# Shaping a minibinder against a Nitrosomonas SCO family protein

The target is an SCO family protein from an unclassified Nitrosomonas.

Target sequence: MFAKLGVILTALMAATVWAQLPENSKIREKVSNAHQIHLALPNIIVVDSQNHNHRLSGLLQGQIAIVNFVFTSCTTICPVLSATMQAVEKQLQDQLGKDVILISISVDPSRDTPDKLRTYAERLGAGQHWYWLTGKPSEISQLLKAFGIPSGRPEDHPPIILAGNVDADNWLRWVGIPSPETLIEAIDVLAKDNL

Starting binder sequence: MDYEELFEIEEQRIGNFLIISLRYEESKGQLIIMYDENGKIKRVKFFLITKDEDIYFKEIDSEGKTVEELLEEAMELFLELR

Here is the predicted structure of the unmutated complex.
């Protein structure tokens, strides 16, 4: 009998912004290798690849979001996460934009302008419910810290992906690359927690 | 050494990547193999999260190695560091 124990090293890196959760138990037993966390996300203005400003809370409200982290010159880990997100987008189809969105956040906002993100997203064939976000470096830095993203070069740490329901403050976090199927299961689990 | 009996092993292919996930006791890791356009192994990364929540992330030298050899090396690293 295997029980999930929920202590994450990246939770220590984010300790200033969220409380350590007790061990993940029955709610998360169906979602492989995820750690349940609560996040205090800053209510900042972000800029998408179409140069539209969004208040982050407004973008996330009423949505289950799958969030990864990118920079446009990344040649190894970001492409594999982007491929995972593409597979999720393809599987979700018409559900995107109703109660689920995909989000890629630049970790290098000084270099990743909206236009660079747009070019990158277009090469991936990303649809309109897959948001590519940049913003002011200081505000993006606050956001990355809240998500528990290590500082320094992105290639020097394993990838991180999250799935969350902001309205319920219920987030699942993976260090590594979950399968597209695992992410789809996470959406179902997060939706049931709102019922 | 028969590492297969020790690990839960899952494989997936996403794009030009082969991802081999390893789980043993409370530790978990992934071997991430990137192929070039000719189907040759170009880069290999491995990470491990130990039961004590330590994270190791490193590139493995892929020159002249098969996937089976890389996996064996990853499992040895896993067991050494876990």
């Amino acid at each position: 009998m295997f029980a999930k124990l929920g202590v994450i090293l990246t939770a220590l890196m984010a300790a200033t912004v969220w409380a350590q959760l007790p061990e993940n138990s029955k709610i998360r037993e169906k979602v492989s290798n995820a750690h349940q966390i609560h996040l205090a996300l800053p209510n900042i203005i972000v800029v998408d690849s179409q140069n539209h400003n969004h208040r982050l809370s407004g973008l996330l409200q009423g949505q289950i979001a799958i969030v990864n982290f990118v920079f446009t010159s990344c040649t190894t880990i970001c492409p594999v996460l982007s491929a995972t997100m593409q597979a999720v987008e393809k599987q979700l189809q018409d559900q995107l934009g109703k109660d689920v969105i995909l989000i890629s956040i630049s970790v290098d906002p000084s270099r990743d302008t909206p236009d660079k993100l747009r070019t990158y997203a277009e090469r991936l064939g990303a649809g309109q419910h897959w948001y590519w976000l940049t913003g002011k470096p200081s505000e993006i830095s606050q956001l990355l810290k809240a998500f528990g993203i290590p500082s320094g070069r992105p290639e020097d740490h394993p990838p991180i992906i999250l799935a969350g329901n902001v309205d319920a403050d219920n987030w699942l976090r993976w260090v590594g690359i979950p399968s597209p199927e695992t992410l789809i299961e996470a959406i179902d689990v997060l939706a049931k927690d709102n019922l | 050494m028969d590492y297969e009996e020790l690990f839960e092993i899952e494989e997936q292919r996403i794009g030009n990547f082969l991802i081999i996930s390893l789980r043993y006791e409370e530790s978990k890791g992934q071997l991430i193999i990137m192929y070039d356009e000719n189907g040759k192994i170009k880069r290999v990364k491995f990470f491990l999260i130990t039961k004590d929540e330590d994270i190791y992330f490193k590139e493995i030298d892929s020159e002249g190695k098969t996937v089976e050899e890389l996996l064996e090396e990853a499992m040895e690293l896993f067991l050494e560091l876990r």

Every structure and outcome here is a prediction from a structural model, plausible but not checked by experiment.

## The binder's fourth and fifth strands

The first candidate puts valine in place of both Ile49 and Phe57, on the binder's fourth and fifth strands. It is about level with the starting design, which remains the incumbent, the best design so far. Ile49 rests against target Val175, which valine only grazes. Phe57 covers target Ile77, Asp156, His157 and Pro158, while valine reaches just Asp156 and His157. The binder shifts and seems to tolerate the thinner packing.

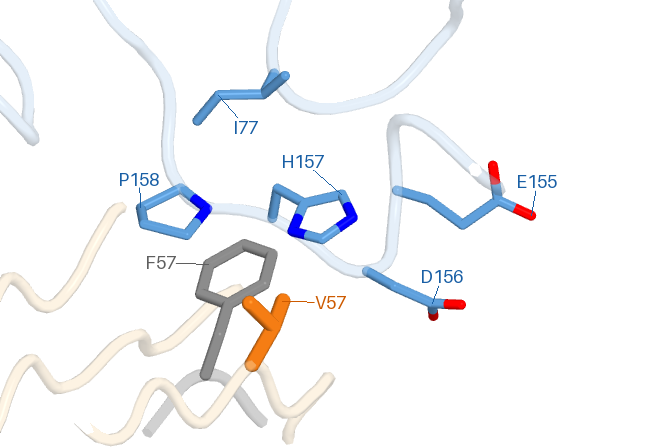
Valine in place of binder Phe57 near target Ile77 and Glu155 to Pro158, with the old side chain gray, the new one orange and target residues blue. Dashes in these pictures mark polar contacts in a single prediction; only those that persist from model to model count as bonds in the text.

## The target loop around Ile177

Next come tyrosine in place of Gln12, on the binder's first strand, and glutamate in place of Ile32, on its third. The result is a large predicted loss. In the incumbent, Gln12 touches target Ser179 and Ile32 meets target Ile177, but the candidate cannot be placed reliably on the target. Burying a charge against isoleucine is a plausible cost, though neither mutation is tested alone.

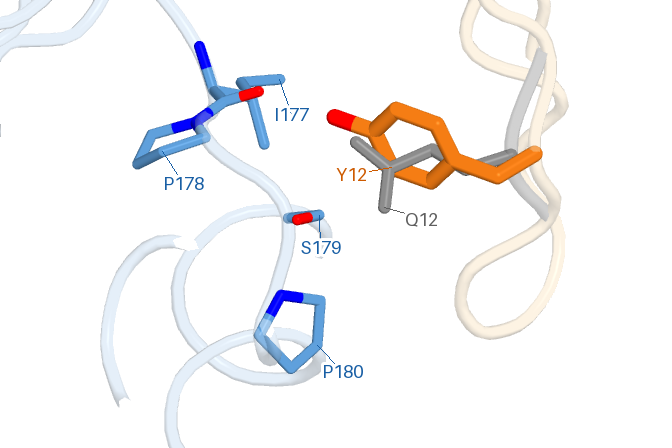
Tyrosine in place of binder Gln12, overlaid on the earlier design's pose beside target Ile177 to Pro180.

Phenylalanine in place of binder Gln12 gives a predicted gain, and this candidate becomes the incumbent. Where glutamine meets only Ser179, the ring spreads across target Ile177, Pro178, Ser179 and Pro180. Prolines offer nonpolar faces that suit an aromatic ring, which probably explains the gain. As the binder resettles, its Met34 reaches target Thr76 and its Ile19 leaves target Ile177.

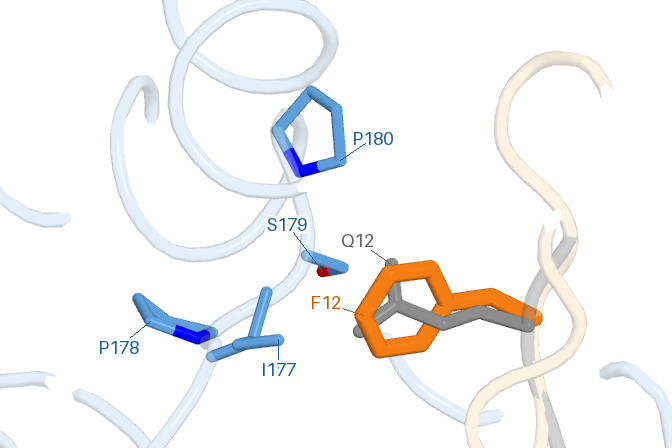
Phenylalanine in place of binder Gln12 beside target Ile177 to Pro180, with the old binder overlaid on the new pose.

## The target stretch from Glu155 to Pro159

On the binder's fifth strand, tyrosine goes in place of Ile55 and histidine in place of Phe57. The pair is superior by the score, and both are carried forward. Ile55 touches only target Pro158, whereas tyrosine also covers Asp156 and His157. Histidine gives up the phenylalanine's packing along this stretch and hydrogen-bonds to the backbone of target Glu155. The two may divide the work, one covering the surface and the other supplying a polar contact, but neither can take the credit alone.

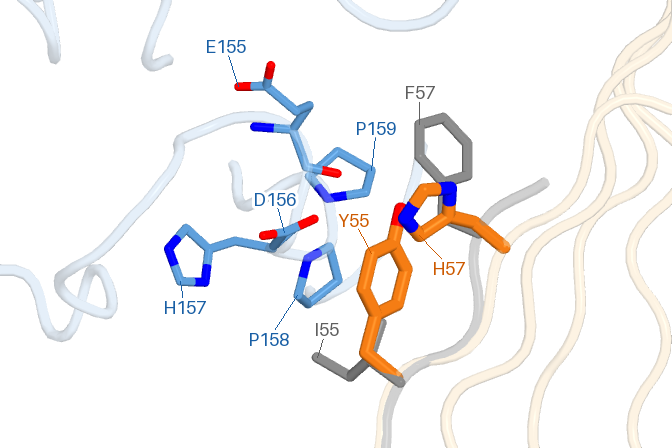
Tyrosine and histidine in place of binder Ile55 and Phe57 near target Glu155 to Pro159, with the old binder overlaid on the new pose.

## In and around the binder's first strand

Tyrosine in place of Glu4, in a loop near the binder's amino terminus, leaves the prediction essentially unchanged and is not kept. Neither side chain holds a lasting contact with the target, so the ring has no evident partner.

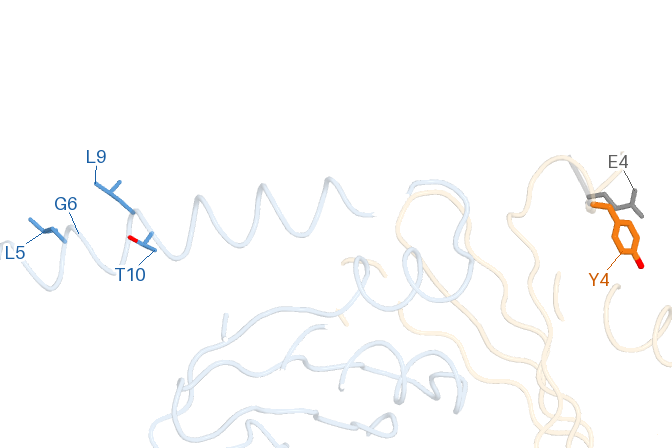
Tyrosine in place of binder Glu4, with target Leu5, Gly6, Leu9 and Thr10.

With lysine in place of Arg13, on the binder's first strand, the result is a near tie, and the incumbent stays. The mutation preserves a positive charge at a position where neither residue steadily engages the target.

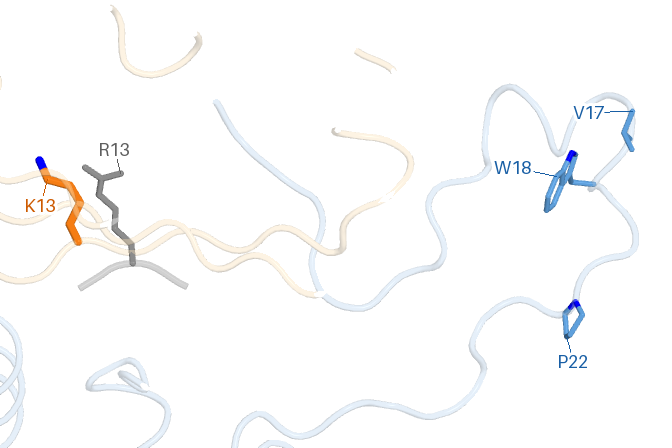
Lysine in place of binder Arg13, with target Val17, Trp18 and Pro22.

Another candidate has leucine in place of Phe12 and isoleucine in place of Val67, in the binder's helix. It is inferior by the score. The incumbent's ring now lies over target Pro178 and Ser179; leucine meets Ser179 and Pro180 instead, and binder Ile32 loses target Ile177. Position 67 has no stable target contact either way, making the missing ring the likelier cause.

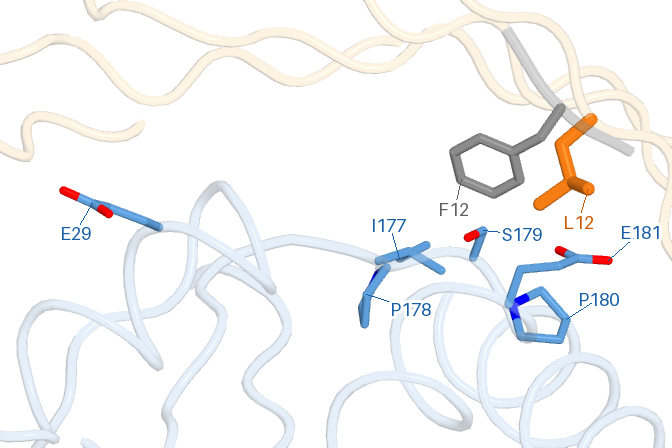
Leucine in place of binder Phe12, with target Glu29 and Ile177 to Glu181.

## The binder's sheet and its margins

Isoleucine in place of binder Arg13, together with valine in place of Phe47 on the fourth strand, brings no clear predicted change, and neither is kept. Position 13 still has no partner. Phe47 lies against target Ile77, Pro159 and Gly176, whereas valine merely brushes Ile77. New contacts in the shifted pose may compensate: binder Glu53 forms a salt bridge with target Arg173, and binder Tyr55 reaches target Pro159.

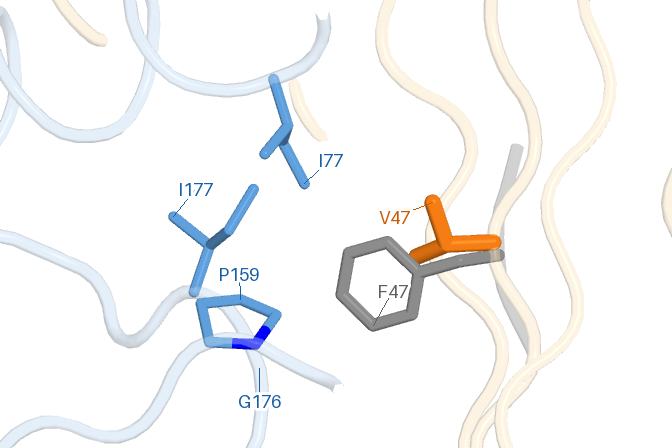
Valine in place of binder Phe47, with target Ile77, Pro159, Gly176 and Ile177.

Phenylalanine in place of binder Glu4 is paired with aspartate in place of Glu10, on the first strand. The candidate roughly matches the incumbent without displacing it. Unlike Glu4, the ring finds a partner, target Ile8, while the shorter aspartate loses a glancing contact with target Glu29. An added contact outside the main site need not improve a design.

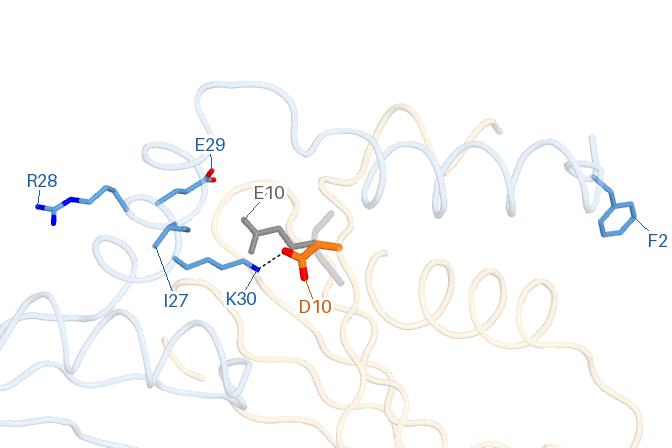
Aspartate in place of binder Glu10, with target Phe2 and Ile27 to Lys30.

The next candidate combines methionine in place of Phe12, glutamate in place of Leu18 on the binder's second strand, and tyrosine in place of Phe47. A predicted loss follows. Methionine retains target Pro178 and Ser179 and adds Ile177. Tyrosine retains target Ile77 and Pro159, loses Gly176 and hydrogen-bonds to the Ile177 backbone. Position 18 has no lasting target contact before or after. These contacts do not explain the loss.

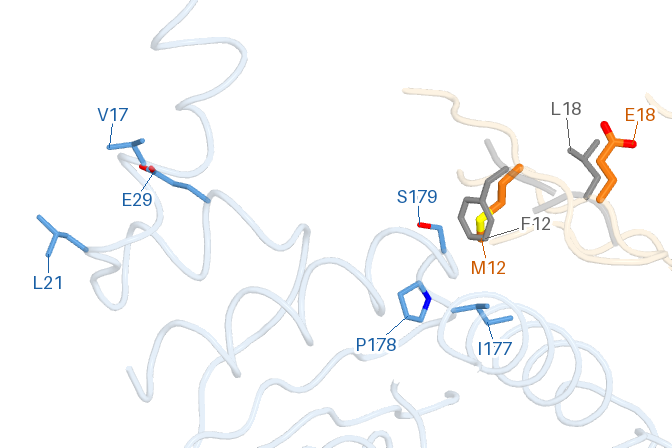
Methionine and glutamate in place of binder Phe12 and Leu18, with target Val17, Leu21, Glu29 and Ile177 to Ser179.

Tyrosine in place of binder Phe47 appears again, now with aspartate in place of Glu11 on the first strand and alanine in place of Gly39 in a loop. By the score, this combination is inferior. Tyrosine holds target Ile77 but loses Pro159 and Gly176, and the other two positions have no steady partner. Both candidates with Tyr47 lose, suggesting that its hydroxyl fits this largely nonpolar patch poorly, although it is never tested alone.

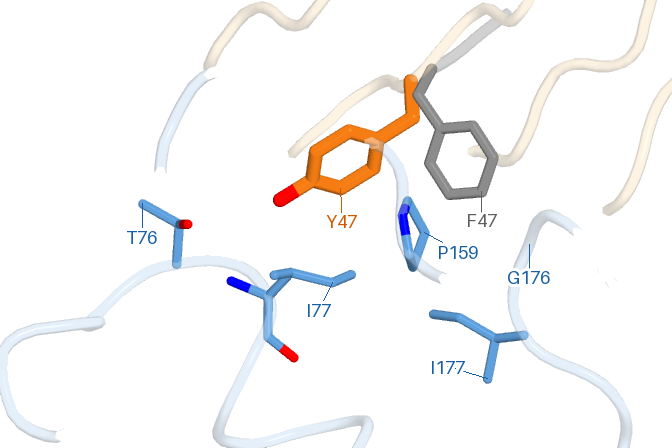
Tyrosine in place of binder Phe47, with target Thr76, Ile77, Pro159, Gly176 and Ile177.

## The target helix around Val80 and Ala83

Arginine in place of Phe17, on the binder's second strand, produces a predicted loss. The ring covers Pro79, Val80 and Ala83 on the target helix, while arginine keeps only Val80. These nonpolar side chains offer no partner for a charge, so the mutation probably sacrifices hydrophobic packing for little return.

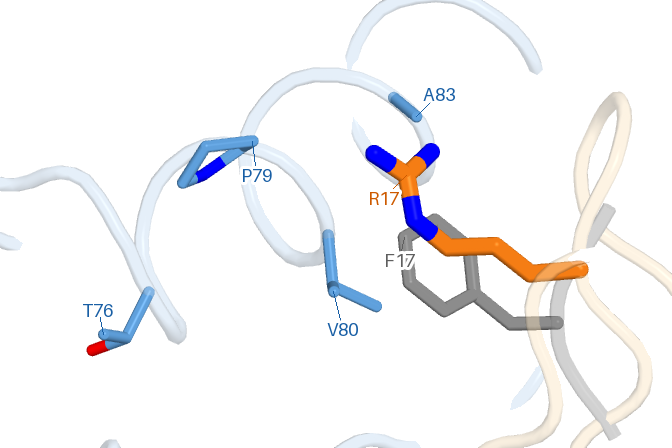
Arginine in place of binder Phe17, with target Thr76, Pro79, Val80 and Ala83.

Three binder mutations come together: valine in place of Ile14 on the first strand, aspartate in place of Ser27 on the third, and methionine in place of Phe47. They yield a predicted gain, and all enter the incumbent. Ile14 touches target Ala83, Thr84 and Pro180, whereas valine keeps only Ala83. Methionine retains target Pro159 and Gly176 and trades Ile77 for Ile177. Position 27 has no steady contact in either design.

The pose also moves, so that binder Glu53 forms a salt bridge with target Arg173 and leans on Val175, while binder Ile32 leaves target Ile177. A smaller residue at 14 and a flexible one at 47 may let the sheet settle more comfortably, but the contributions cannot be separated.

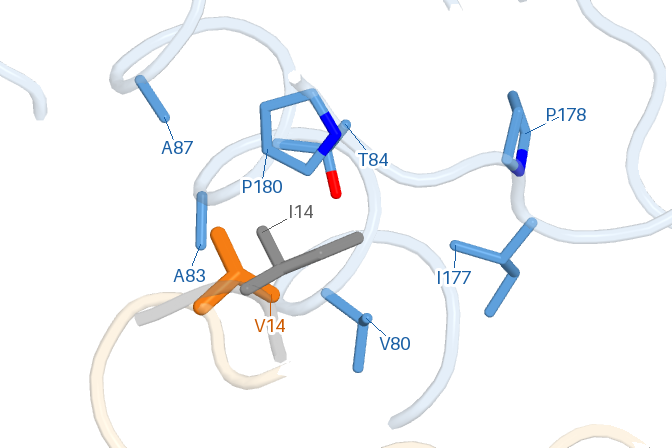
Valine in place of binder Ile14, with target residues including Val80, Ala83, Thr84 and Pro180.

Glutamine in place of binder Val14 is inferior by the score. It keeps target Ala83, adds a hydrogen bond to its backbone and reaches Thr84 and Pro180, while binder Phe12 loses target Ile177. More contacts at one position are not necessarily better: the cost of burying an amide, or of disturbing the neighboring ring, may outweigh them.

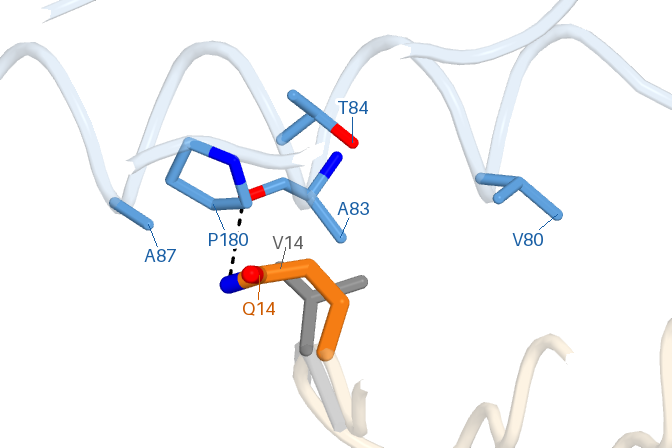
Glutamine in place of binder Val14, with target Val80, Ala83, Thr84, Ala87 and Pro180.

## The target loop at Asn33

Lysine in place of binder Arg13 is combined with tyrosine in place of Arg23, on the second strand. The prediction hardly moves, and the incumbent stands. Arg23 hydrogen-bonds to target Asn33, which tyrosine only skims, and position 13 remains unengaged. That hydrogen bond appears dispensable.

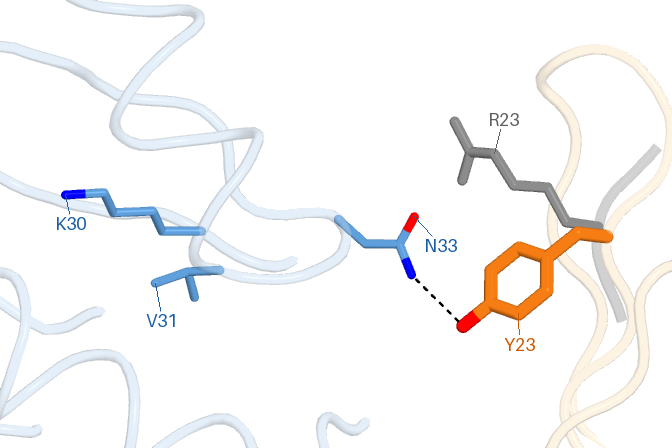
Tyrosine in place of binder Arg23, with target Lys30, Val31 and Asn33.

Aspartate in place of Glu8, on the binder's first strand, and histidine in place of Arg23 come out about even with the incumbent and are not retained. Histidine exchanges the hydrogen bond to target Asn33 for a faint touch. Aspartate makes a salt bridge with target Arg28, where Glu8 has no regular partner, yet no net advantage emerges.

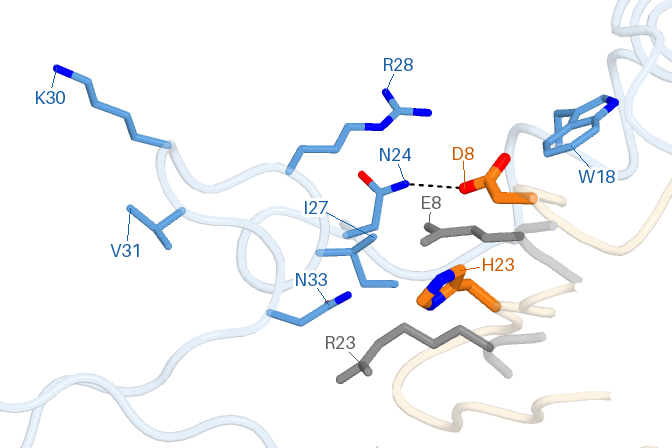
Aspartate and histidine in place of binder Glu8 and Arg23, with target residues including Arg28, Lys30, Val31 and Asn33.

## The target segment from Arg173 to Ile177

Lysine in place of Gln30, on the binder's third strand, accompanies tyrosine in place of Glu72, in its helix. The outcome is a predicted loss. Like glutamine, lysine lies against target Ile177 and hydrogen-bonds to its backbone, and position 72 stays off the interface. Elsewhere, binder Phe12 loses target Ile177 and binder Glu53 loses target Val175, although binder Val14 and Ile32 gain contacts. A charge beside nonpolar Ile177 may be unfavorable, but the helix mutation could also contribute.

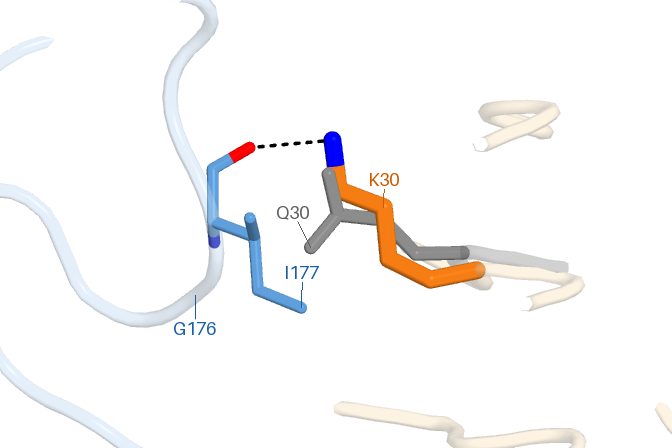
Lysine in place of binder Gln30, with target Gly176 and Ile177.

Glutamine in place of Glu53, on the binder's fifth strand, makes no appreciable predicted difference, so glutamate stays. The neutral amide loses both the salt bridge to target Arg173 and the contact with Val175. Meanwhile binder Val14, Phe17 and Ile32 pick up target Thr84, Ala83 and Ile177, respectively. The salt bridge may contribute little, or this packing may offset its loss.

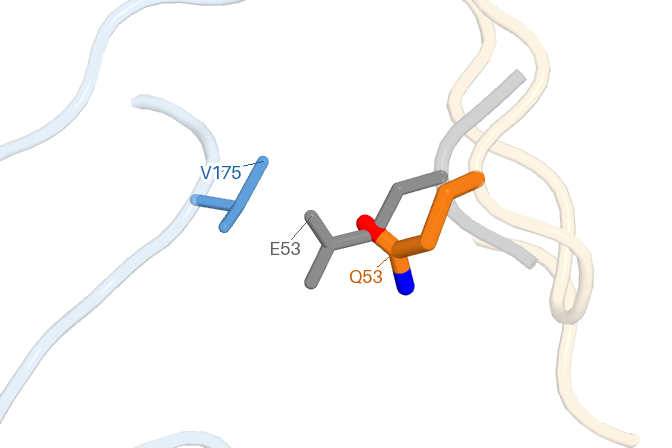
Glutamine in place of binder Glu53 near target Val175, with the old binder overlaid on the new pose.

## The whole interface

The best design overall carries phenylalanine in place of Gln12, valine in place of Ile14, aspartate in place of Ser27, methionine in place of Phe47, tyrosine in place of Ile55 and histidine in place of Phe57. It shows a large predicted gain over the start, and its interface is modelled with confidence.

Final binder sequence: MDYEELFEIEEFRVGNFLIISLRYEEDKGQLIIMYDENGKIKRVKFMLITKDEDYYHKEIDSEGKTVEELLEEAMELFLELR

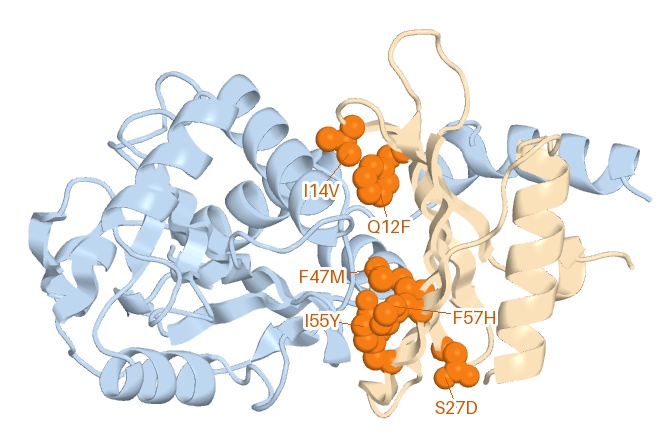
The whole final complex, with the target pale blue, the binder pale orange and the side chains that differ from the start as orange spheres.

The predictions favor a binder sheet that presents mostly nonpolar side chains to this target. The clearest evidence, from single mutations, supports phenylalanine at binder position 12, against target Ile177 to Pro180, and at 17, against target Pro79 and Val80. At 14, facing target Ala83, small nonpolar valine is preferred to glutamine.

With support only from combined mutations, the predictions also favor methionine at binder position 47 against target Pro159, Gly176 and Ile177, tyrosine at 55 across target Asp156 to Pro159, and histidine at 57 bonding to the backbone of target Glu155. Neutral glutamine at 30 appears to suit the backbone of target Ile177. The polar links from binder Arg23 and Glu53 seem replaceable.

The predictions argue against arginine at binder position 17 and glutamine at 14. Less certainly, they discourage charges at 30 or 32 beside target Ile177, tyrosine at 47, and giving up phenylalanine at 12.